# Side-chain swaps in an antibody Fv modelled against a STAS protein

The target is the sulfate transporter/antisigma-factor antagonist STAS from *Leptonema illini*.

Target sequence: MTDLFSVEIQNIAQRPVLRMAGELTAEGESRLTAAFESLIQASPEQVVFDFSEVKYINSGGISILLNLISRSRFEGKKILFAGLTRHLRKVVEIVGMDEFVQIVDRLD

Starting Fv, with heavy (H:) and light (L:) chains each numbered sequentially: VH: QVQLQQPGTELVKPGASVKLSCKASGYTVLGPKLHWVKQRPGQGLEWIGHINIITGGTNYNEKFKRMATLTVDKSSSTAYMQLSSLTSEDSAVYYCARYGLVDQEIVAYWGQGTSVTVSS VL: EIQMTQTTSSLSASLGDRVTISCRASQDIEYMLNWYQQKPDGTVKLLIYYASSLASGVPSRFSGSGSGTDYSLTISNLEQEDIATYFCQQDDKKPETFGGGTKLEIK

Folding the sequences together gives this model.
């Protein structure tokens, strides 16, 4: 399962973005949290999560995202989710994340 | 087993108000948004709005904003919809509904509905 | 707001038949289309979300399809329990809106 989840920081439209891929579960917590901590050190105006290569999120992945949303809000940062599949957009809306983040189709 | 509990019937006079309740029971993962839907006999379904039962945040269909008020009692996890200044056009069944996840699959839970009758 | 139209208000079919129910949106809704079943006793159940995904616990004889403004629900191998009214609903834009319903009767 070593290649099921990956994350890297990329600059897209002149802002640092957490670009994720694969399946976001509890096993991805260390990788995603470490990338988030690196990104927040740059003190961006907003925290940007790119889901364009994420196919699956389970309850563990939801918990990680909720924690990072909470941490972003504590830092006074706006939060952007981009590239969600339509199924994952529905999941995000059902769990209520859409009340705390801006959702867009693509980063451009 | 998840159930959204609603009272079955409310009889109301024209011009009065009524407060409808919806309470979840059972154990499952439920999303925090609770929706309200109106169904008049012989007509389709109309979305009234939703309330986030954790935050209290609301979103209303403008058609209903002047007569419907959504609230929540967080201690009992009971949602309420108050309907004001009722007319015969407001006679309908009123449903509450919530989405949930079962094994990462989406499910919707609907109450049995409250039948509101507005008559003199 | 987005108008949802189910032009067929009722259908009659026989047990074992395949039935298709149509739903049209007044604008592109990007697959944000759900199907609900309302039994005669008023019980409502989500069948399909996101145009074609089965909701939890829904038999595979139900399927959804479509894109843009035109969507459909197909019920294969009709069973007695499928007597119901079927509603489409868009949740792309607020307010969420429903079609007028299609009542399915079995001969």
């Amino acid at each position: 399962m070593t290649d099921l989840f990956s994350v890297e920081i990329q600059n897209i439209a002149q802002r640092p973005v957490l670009r994720m891929a694969g399946e976001l579960t509890a096993e991805g917590e260390s990788r995603l949290t470490a990338a988030f901590e690196s990104l927040i050190q740059a003190s961006p105006e907003q925290v940007v999560f790119d889901f364009s290569e994420v196919k699956y999120i389970n309850s563990g992945g939801i918990s990680i995202l909720l924690n990072l949303i909470s941490r972003s809000r504590f830092e006074g940062k706006k939060i952007l989710f981009a590239g969600l599949t339509r199924h994952l957009r529905k999941v995000v809306e059902i769990v209520g994340m859409d009340e705390f983040v801006q959702i867009v189709d693509r980063l451009d | 087993q998840v159930q959204l509990q609603q009272p079955g019937t409310e009889l109301v006079k024209p011009g009065a108000s009524v407060k409808l309740s919806c309470k979840a029971s059972g154990y499952t993962v439920l999303g925090p948004k609770l929706h309200w839907v109106k169904q008049r006999p012989g007509q389709g379904l109309e979305w009234i709005g939703h309330i986030n039962i954790i935050t209290g945040g609301t979103n209303y269909n403008e058609k209903f904003k002047r007569m419907a008020t959504l609230t929540v009692d967080k201690s009992s996890s009971t949602a309420y919809m108050q309907l004001s200044s009722l007319t015969s056009e407001d006679s309908a069944v009123y449903y509450c509904a919530r989405y949930g996840l079962v094994d990462q699959e989406i499910v919707a839970y609907w109450g049995q509905g409250t039948s509101v009758t507005v008559s003199s | 707001e987005i108008q949802m139209t189910q032009t067929t208000s009722s259908l009659s079919a026989s047990l074992g038949d395949r039935v298709t129910i149509s739903c049209r949106a007044s604008q592109d809704i990007e697959y944000m289309l759900n199907w609900y079943q309302q039994k005669p006793d008023g019980t409502v159940k989500l069948l399909i979300y996101y145009a074609s995904s089965l909701a939890s616990g829904v038999p595979s004889r139900f399927s959804g399809s479509g894109s843009g403004t035109d969507y459909s629900l197909t019920i294969s191998n009709l069973e007695q329990e499928d007597i119901a009214t079927y509603f489409c609903q868009q949740d792309d834009k607020k307010p969420e809106t429903f079609g007028g319903g299609t009542k399915l009767e079995i001969k």

All structures and outcomes here are computed predictions, with no experimental measurement of affinity behind them.

## 1. H:Q104T

The swap H:Q104T underperforms the starting design, our first reference, in silico. In CDR-H3, H:Gln104 lies against Tyr56 and Asn58 of a target loop and hydrogen-bonds to Tyr56. Threonine keeps both packing contacts but loses the bond, probably because its short, branched side chain cannot place a polar group in the same spot.

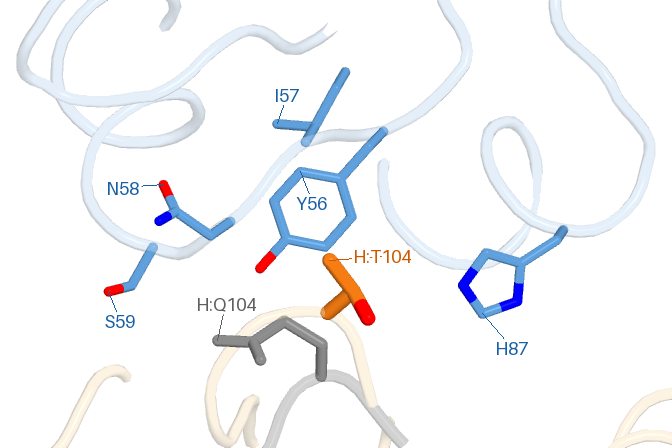
H:Q104T near target Tyr56, Asn58 and their neighbours, with the old side chain gray, the new one orange and the target's residues blue. Each close-up shows one of several predicted models, with close polar atoms joined by dashes; the description keeps to bonds found in a majority of the models.

## 2. H:P32M

With H:P32M, the design underperforms the reference in silico. H:Pro32, in CDR-H1, rests on target Val95 and Gly96. Methionine also reaches Leu66 and Phe100 and forms a backbone hydrogen bond with Val95, but the pose shifts. H:His50 replaces H:Thr55 as a hydrogen-bond partner of target Glu99, and H:Gln104 leaves Asn58. The rearrangement may cost more than the extra hydrophobic contact returns.

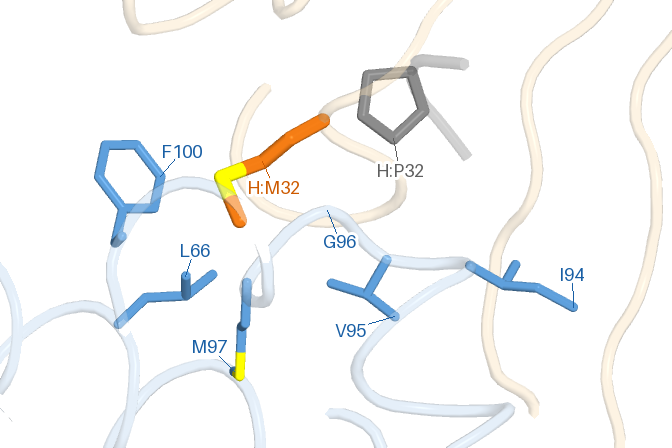
H:P32M beside target Leu66, Val95, Gly96 and Phe100.

## 3. H:P32F

H:P32F performs about as well as the reference in silico and is not kept. Like methionine, phenylalanine reaches target Leu66 and Phe100, bonds to Val95 through the backbone and shifts the pose, with Glu99 again trading H:Thr55 for H:His50. This time H:Lys33 gains contact with Gly96 and H:Ile54 with Phe100, which may offset the disturbance. Neither larger residue improves on proline.

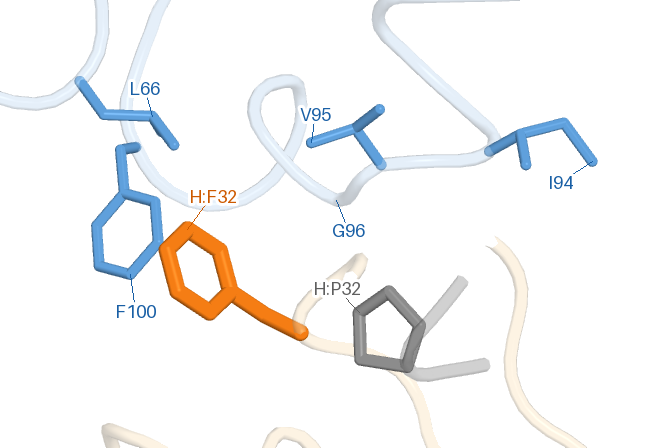
H:P32F beside target Leu66, Val95, Gly96 and Phe100.

## 4. H:T55N

In silico, H:T55N underperforms the reference. H:Thr55 of CDR-H2 hydrogen-bonds to target Glu99 and sits against Phe100, whereas asparagine only grazes Glu99. H:Asn52 also stops packing on Glu99, and H:Lys33 loses its bond to the Glu93 backbone. Polarity alone seems insufficient, since the amide fails to replace the hydroxyl and nearby contacts loosen.

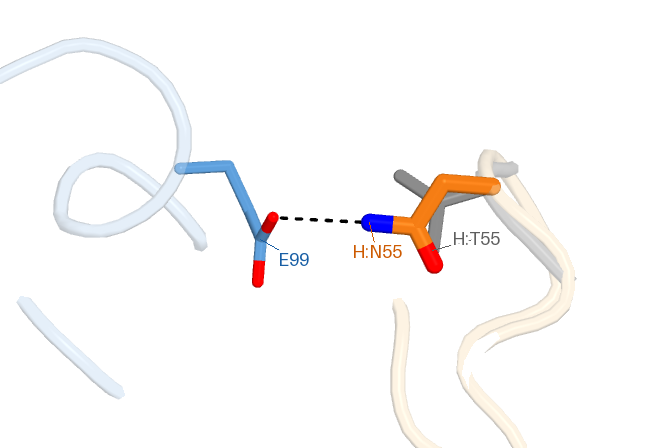
H:T55N near target Glu99, with the old binder superimposed on the new pose.

## 5. H:N52Y/L:E30Y

The pair H:N52Y/L:E30Y underperforms the reference by a wide margin in silico. Before the swaps, H:Asn52 in CDR-H2 hydrogen-bonds to target Glu99, and L:Glu30 in CDR-L1 forms a salt bridge with Arg86. The variant cannot be placed reliably on the target, so its contacts are unknown. Two polar interactions are exchanged for bulky rings at once, and this step alone cannot apportion the loss.

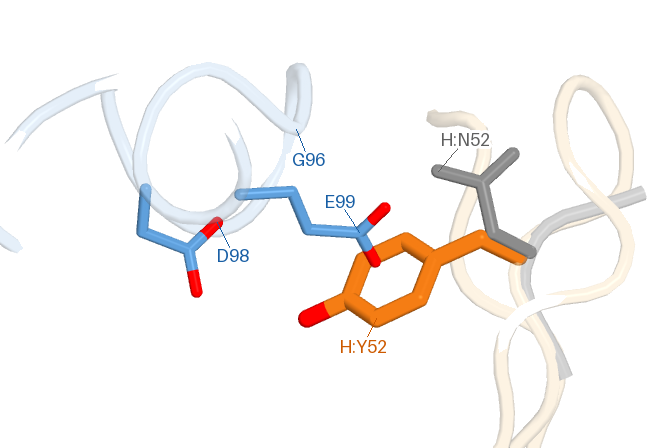
H:N52Y near target Gly96, Asp98 and Glu99, with the variant superimposed on the earlier design's pose.

## 6. H:G100L/L:E30Y

The pair H:G100L/L:E30Y outperforms the reference by a wide margin in silico, and both swaps are carried forward. H:Gly100 in CDR-H3 has no stable target contact, and leucine only brushes Ile94. L:Tyr30 gives up the salt bridge but still lies against target Arg86, an arrangement that suits an aromatic ring and a flat, cationic group. Elsewhere, H:Leu30 gains contact with Val95, L:Asp92 with Arg86, and L:Asp91 makes a backbone hydrogen bond to Lys90.

Leucine may steady the loop by replacing a flexible glycine, but neither swap can be credited alone. Because L:Tyr30 is accommodated here, H:N52Y becomes the likelier cause of the loss in step 5.

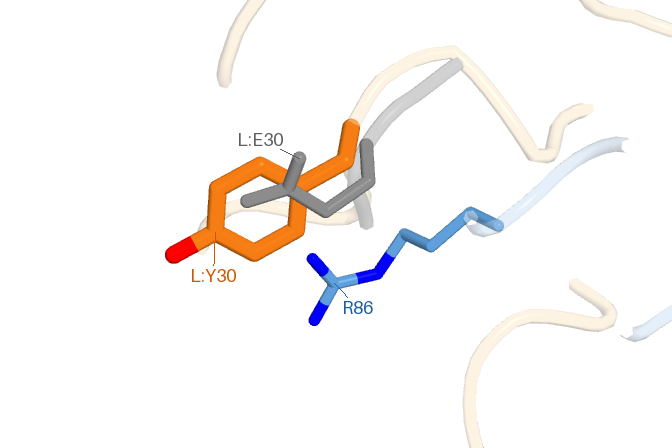
L:E30Y beside target Arg86, with the old binder superimposed on the new pose.

## 7. H:D103E

H:D103E leaves performance in silico essentially unchanged, and the reference stands. Neither acid holds a lasting contact with the target from this CDR-H3 position. Adding one methylene while conserving the charge evidently matters little.

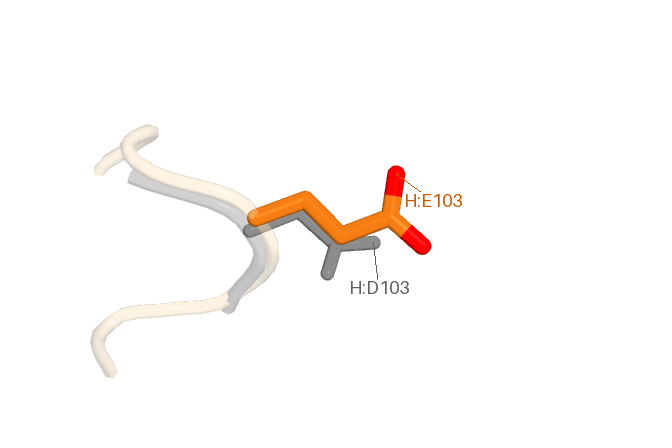
H:D103E, with no target residue close enough to be drawn.

## 8. H:Q104V/L:Y30E

Combining H:Q104V/L:Y30E gives a design that underperforms the reference in silico. Valine touches target Tyr56 and Asn58 but has no polar group to continue the glutamine's hydrogen bond. L:Glu30 restores the salt bridge to Arg86, and H:Pro32 picks up Gly96. The missing Tyr56 bond echoes step 1, although removal of the light-chain ring may also contribute.

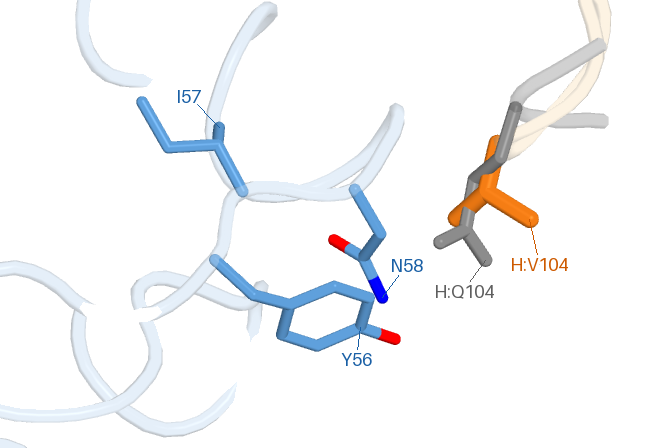
H:Q104V beside target Tyr56, Ile57 and Asn58.

## 9. L:M32Y

L:M32Y greatly underperforms the reference in silico. In CDR-L1, L:Met32 fits against Arg86 and His87 on a target helix. Tyrosine keeps Arg86 and hydrogen-bonds to its backbone, but loses His87. L:Tyr50 also leaves His87, and L:Asp92 leaves Arg86. A flexible methionine probably follows this surface in a way that a rigid ring cannot without displacing its neighbours.

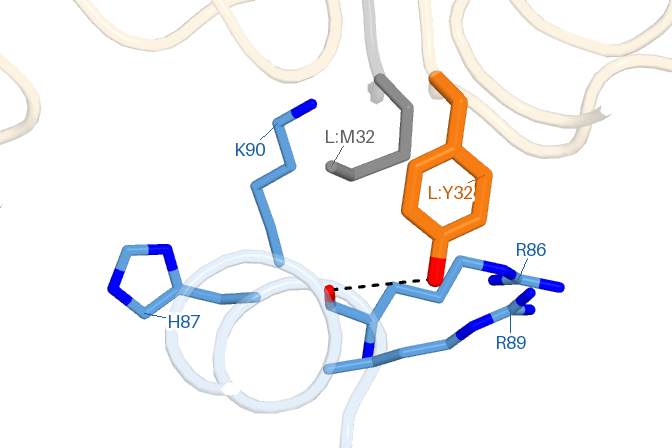
L:M32Y beside target Arg86, His87, Arg89 and Lys90.

## 10. H:L30H

The swap H:L30H is about level with the reference in silico and is not adopted. H:Leu30 of CDR-H1 packs against target Val95, while histidine makes only a glancing contact with Ile94. Losing this hydrophobic contact at no clear cost suggests that it contributes little.

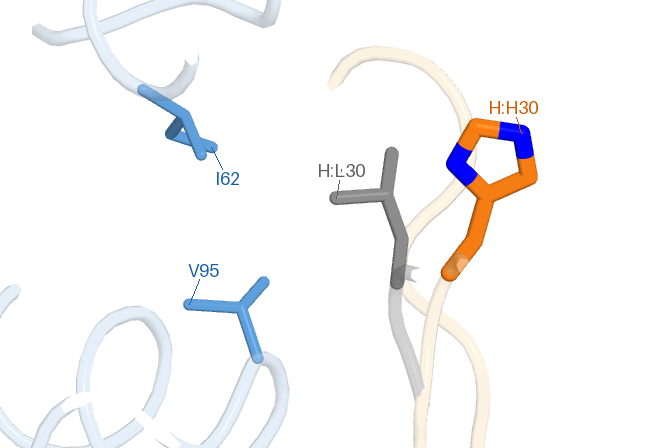
H:L30H near target Ile62 and Val95.

## 11. H:Q104T/L:Y30S

Together, H:Q104T/L:Y30S underperform the reference in silico. Threonine again touches target Tyr56 and Asn58 without the hydrogen bond. Serine stays against Arg86 but offers much less surface than tyrosine. Step 1 makes the threonine a plausible contributor, while the serine's share cannot be separated here.

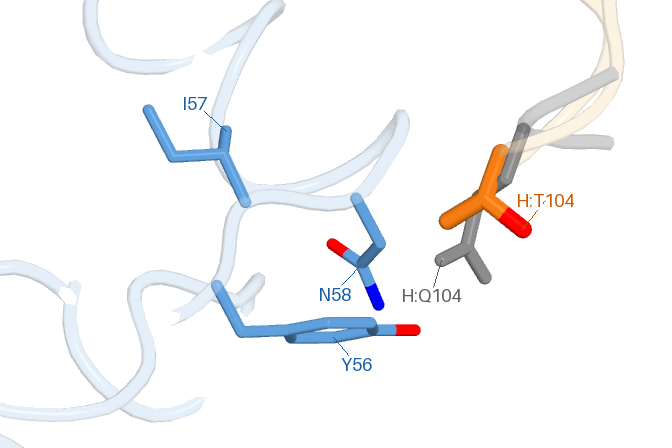
H:Q104T beside target Tyr56, Ile57 and Asn58.

## 12. H:T55S/L:Y50S

The design bearing H:T55S/L:Y50S underperforms the reference in silico. H:Ser55 preserves the hydrogen bond to target Glu99 but loses threonine's packing against it. In CDR-L2, L:Tyr50 covers target His87 and Lys90, whereas serine scarcely reaches Arg86 and Lys90.

Contacts then redistribute. H:Tyr99 gains Ile94, H:Ile106 gains Lys90 and L:Tyr31 gains Arg86, while H:Leu30 leaves Val95 and both L:Tyr30 and L:Met32 leave Arg86. Both swaps remove side-chain surface, so either could be responsible.

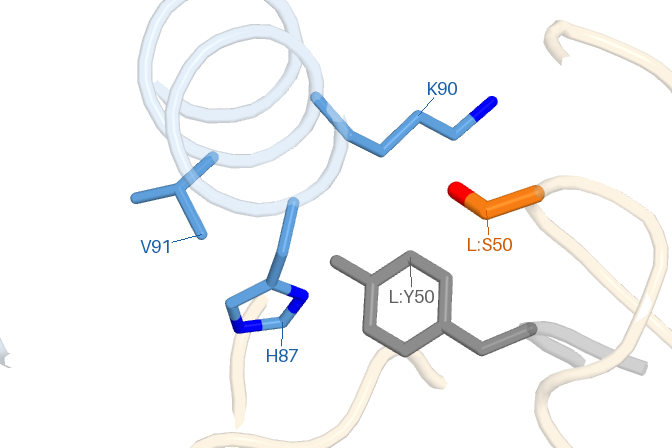
L:Y50S near target His87, Lys90 and Val91.

## 13. L:Y50A

On its own, L:Y50A underperforms the reference in silico. Alanine loses the ring's contacts with target His87 and Lys90 and hardly touches Arg86. The same three contacts appear as in step 12, while H:Leu30 and L:Tyr30 again lose their partners, and the backbone bond between L:Asp91 and Lys90 disappears. The recurring pattern suggests that the tyrosine helps seat the Fv against this helix.

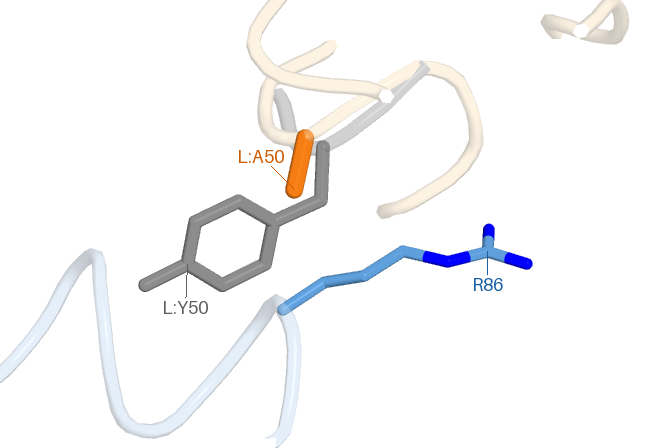
L:Y50A near target Arg86, with the old binder superimposed on the new pose.

## 14. H:L101F

H:L101F outperforms the reference in silico and takes its place. From CDR-H3, H:Leu101 contacts target Val91 and Val95. Phenylalanine keeps Val91, relinquishes Val95 and extends across Ile57, Asn58, Ser59 and Ile62. H:Asp103 now makes two hydrogen bonds with Ser59, one of them between backbones, and H:Tyr99 meets Ile94, although L:Asp92 loses its packing on Arg86. The broader ring appears to fill the partly hydrophobic space between two target helices and to position the loop for backbone bonding.

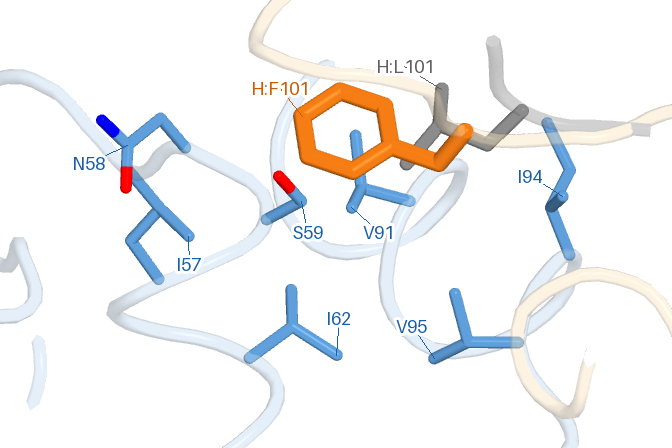
H:L101F among target Ile57, Asn58, Ser59, Ile62, Val91, Ile94 and Val95.

## 15. H:F101R/H:V102D

With H:F101R/H:V102D, the design underperforms the reference heavily in silico. Arginine retains target Ile62 and Val91 and bonds to the Ile57 backbone, but no longer packs along Ile57 to Ser59. H:Val102 only skims Ser59, and aspartate makes no stable contact. Both bonds between H:Asp103 and Ser59 vanish. Placing a charge among hydrophobic residues is probably costly, though the aspartate could also disturb the loop.

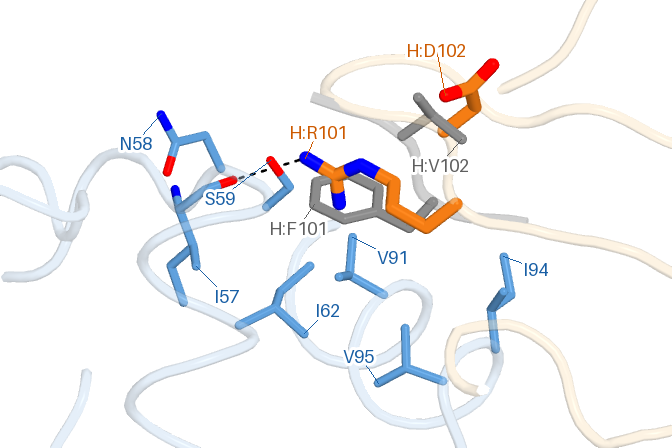
H:F101R/H:V102D near target Ile57, Asn58, Ser59, Ile62 and Val91.

## 16. L:Y30S

Made singly, L:Y30S underperforms the reference in silico. Serine stays in contact with target Arg86 and adds a hydrogen bond to it, and L:Asp92 regains its packing there. However, H:Tyr99 leaves Ile94, and L:Lys94 approaches the like-charged target Lys90. This isolated swap favors tyrosine over serine, perhaps because a broad ring against the arginine is worth more than a small polar contact.

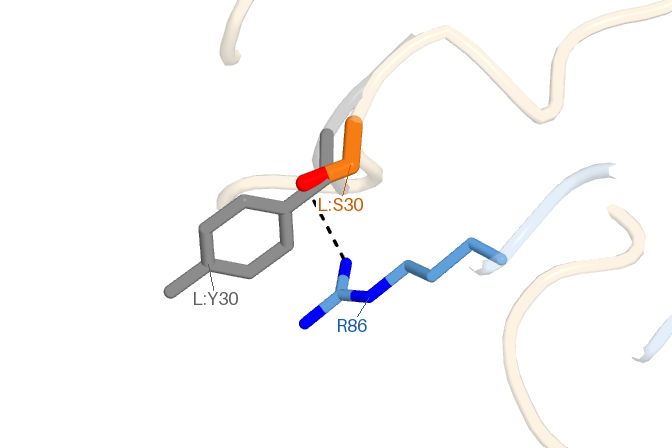
L:Y30S beside target Arg86.

## 17. H:Q104D

In silico, H:Q104D outperforms the reference and is retained. Aspartate preserves the glutamine's hydrogen bond to target Tyr56 and adds packing against Asn58. Threonine and valine also touch Asn58, so that contact alone is unlikely to explain the gain. Aspartate differs from them in keeping the bond, and its carboxylate may be a better acceptor than glutamine's amide.

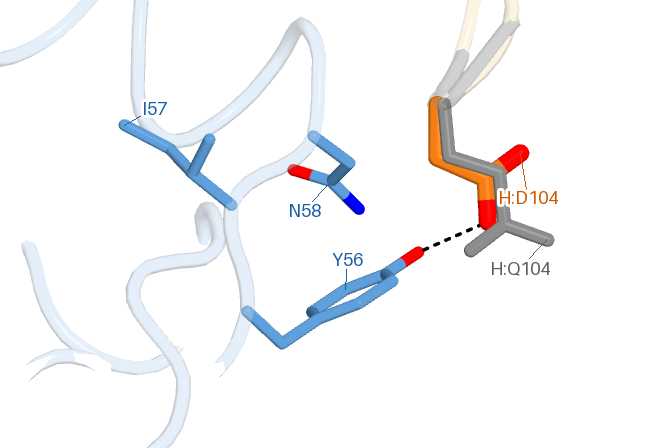
H:Q104D beside target Tyr56, Ile57 and Asn58.

## What the predictions favor

The best design carries H:G100L/H:L101F/H:Q104D/L:E30Y. It outperforms the starting Fv by a wide margin in silico, and its interface is predicted with confidence.

Final sequence: VH: QVQLQQPGTELVKPGASVKLSCKASGYTVLGPKLHWVKQRPGQGLEWIGHINIITGGTNYNEKFKRMATLTVDKSSSTAYMQLSSLTSEDSAVYYCARYLFVDDEIVAYWGQGTSVTVSS VL: EIQMTQTTSSLSASLGDRVTISCRASQDIYYMLNWYQQKPDGTVKLLIYYASSLASGVPSRFSGSGSGTDYSLTISNLEQEDIATYFCQQDDKKPETFGGGTKLEIK

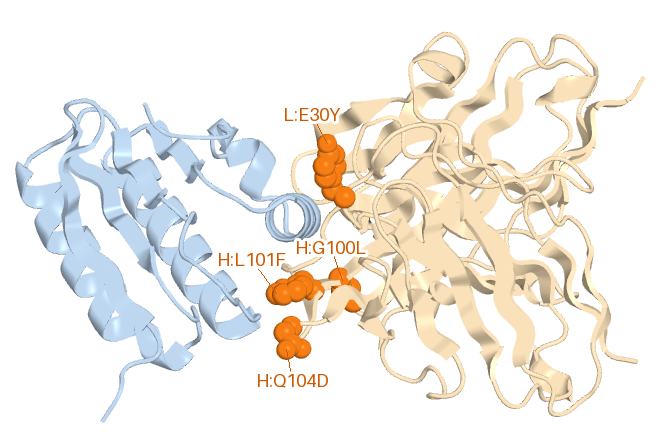
The final complex, with the target pale blue, the binder pale orange and side chains that differ from the start shown as orange spheres.

In CDR-H3, the predictions favor an aromatic ring at H:101, lying against target Ser59, Ile62 and Val91, with the H:103 backbone free to bond to Ser59. Position H:104 does best with a side chain that hydrogen-bonds to Tyr56, and aspartate leads those tried. Leucine at H:100 belongs to the favored combination, though its own contribution is unresolved.

The target's basic surface around Arg86, His87, Arg89 and Lys90 is best met by tyrosines at L:30 and L:50 and a flexible methionine at L:32. In the final model, L:Asp92 forms salt bridges with Arg86 and Arg89, and L:Glu96 with Lys90. On the acidic side, H:Lys33 pairs with target Asp98, while H:Asn52 and H:Thr55 hydrogen-bond to Glu99. The lysine and the two light-chain acids are never varied, so their importance rests on the model alone.

The predictions argue against small residues at L:30 or L:50, tyrosine at L:32, threonine at H:104, asparagine at H:55 and charging H:101 and H:102 together. Valine at H:104 and bulk at H:52 are also suspect, though each is seen only in a pair. Enlarging H:Pro32 adds contacts without predicted benefit, and across this interface a new contact seems to help only when the surrounding ones are largely preserved.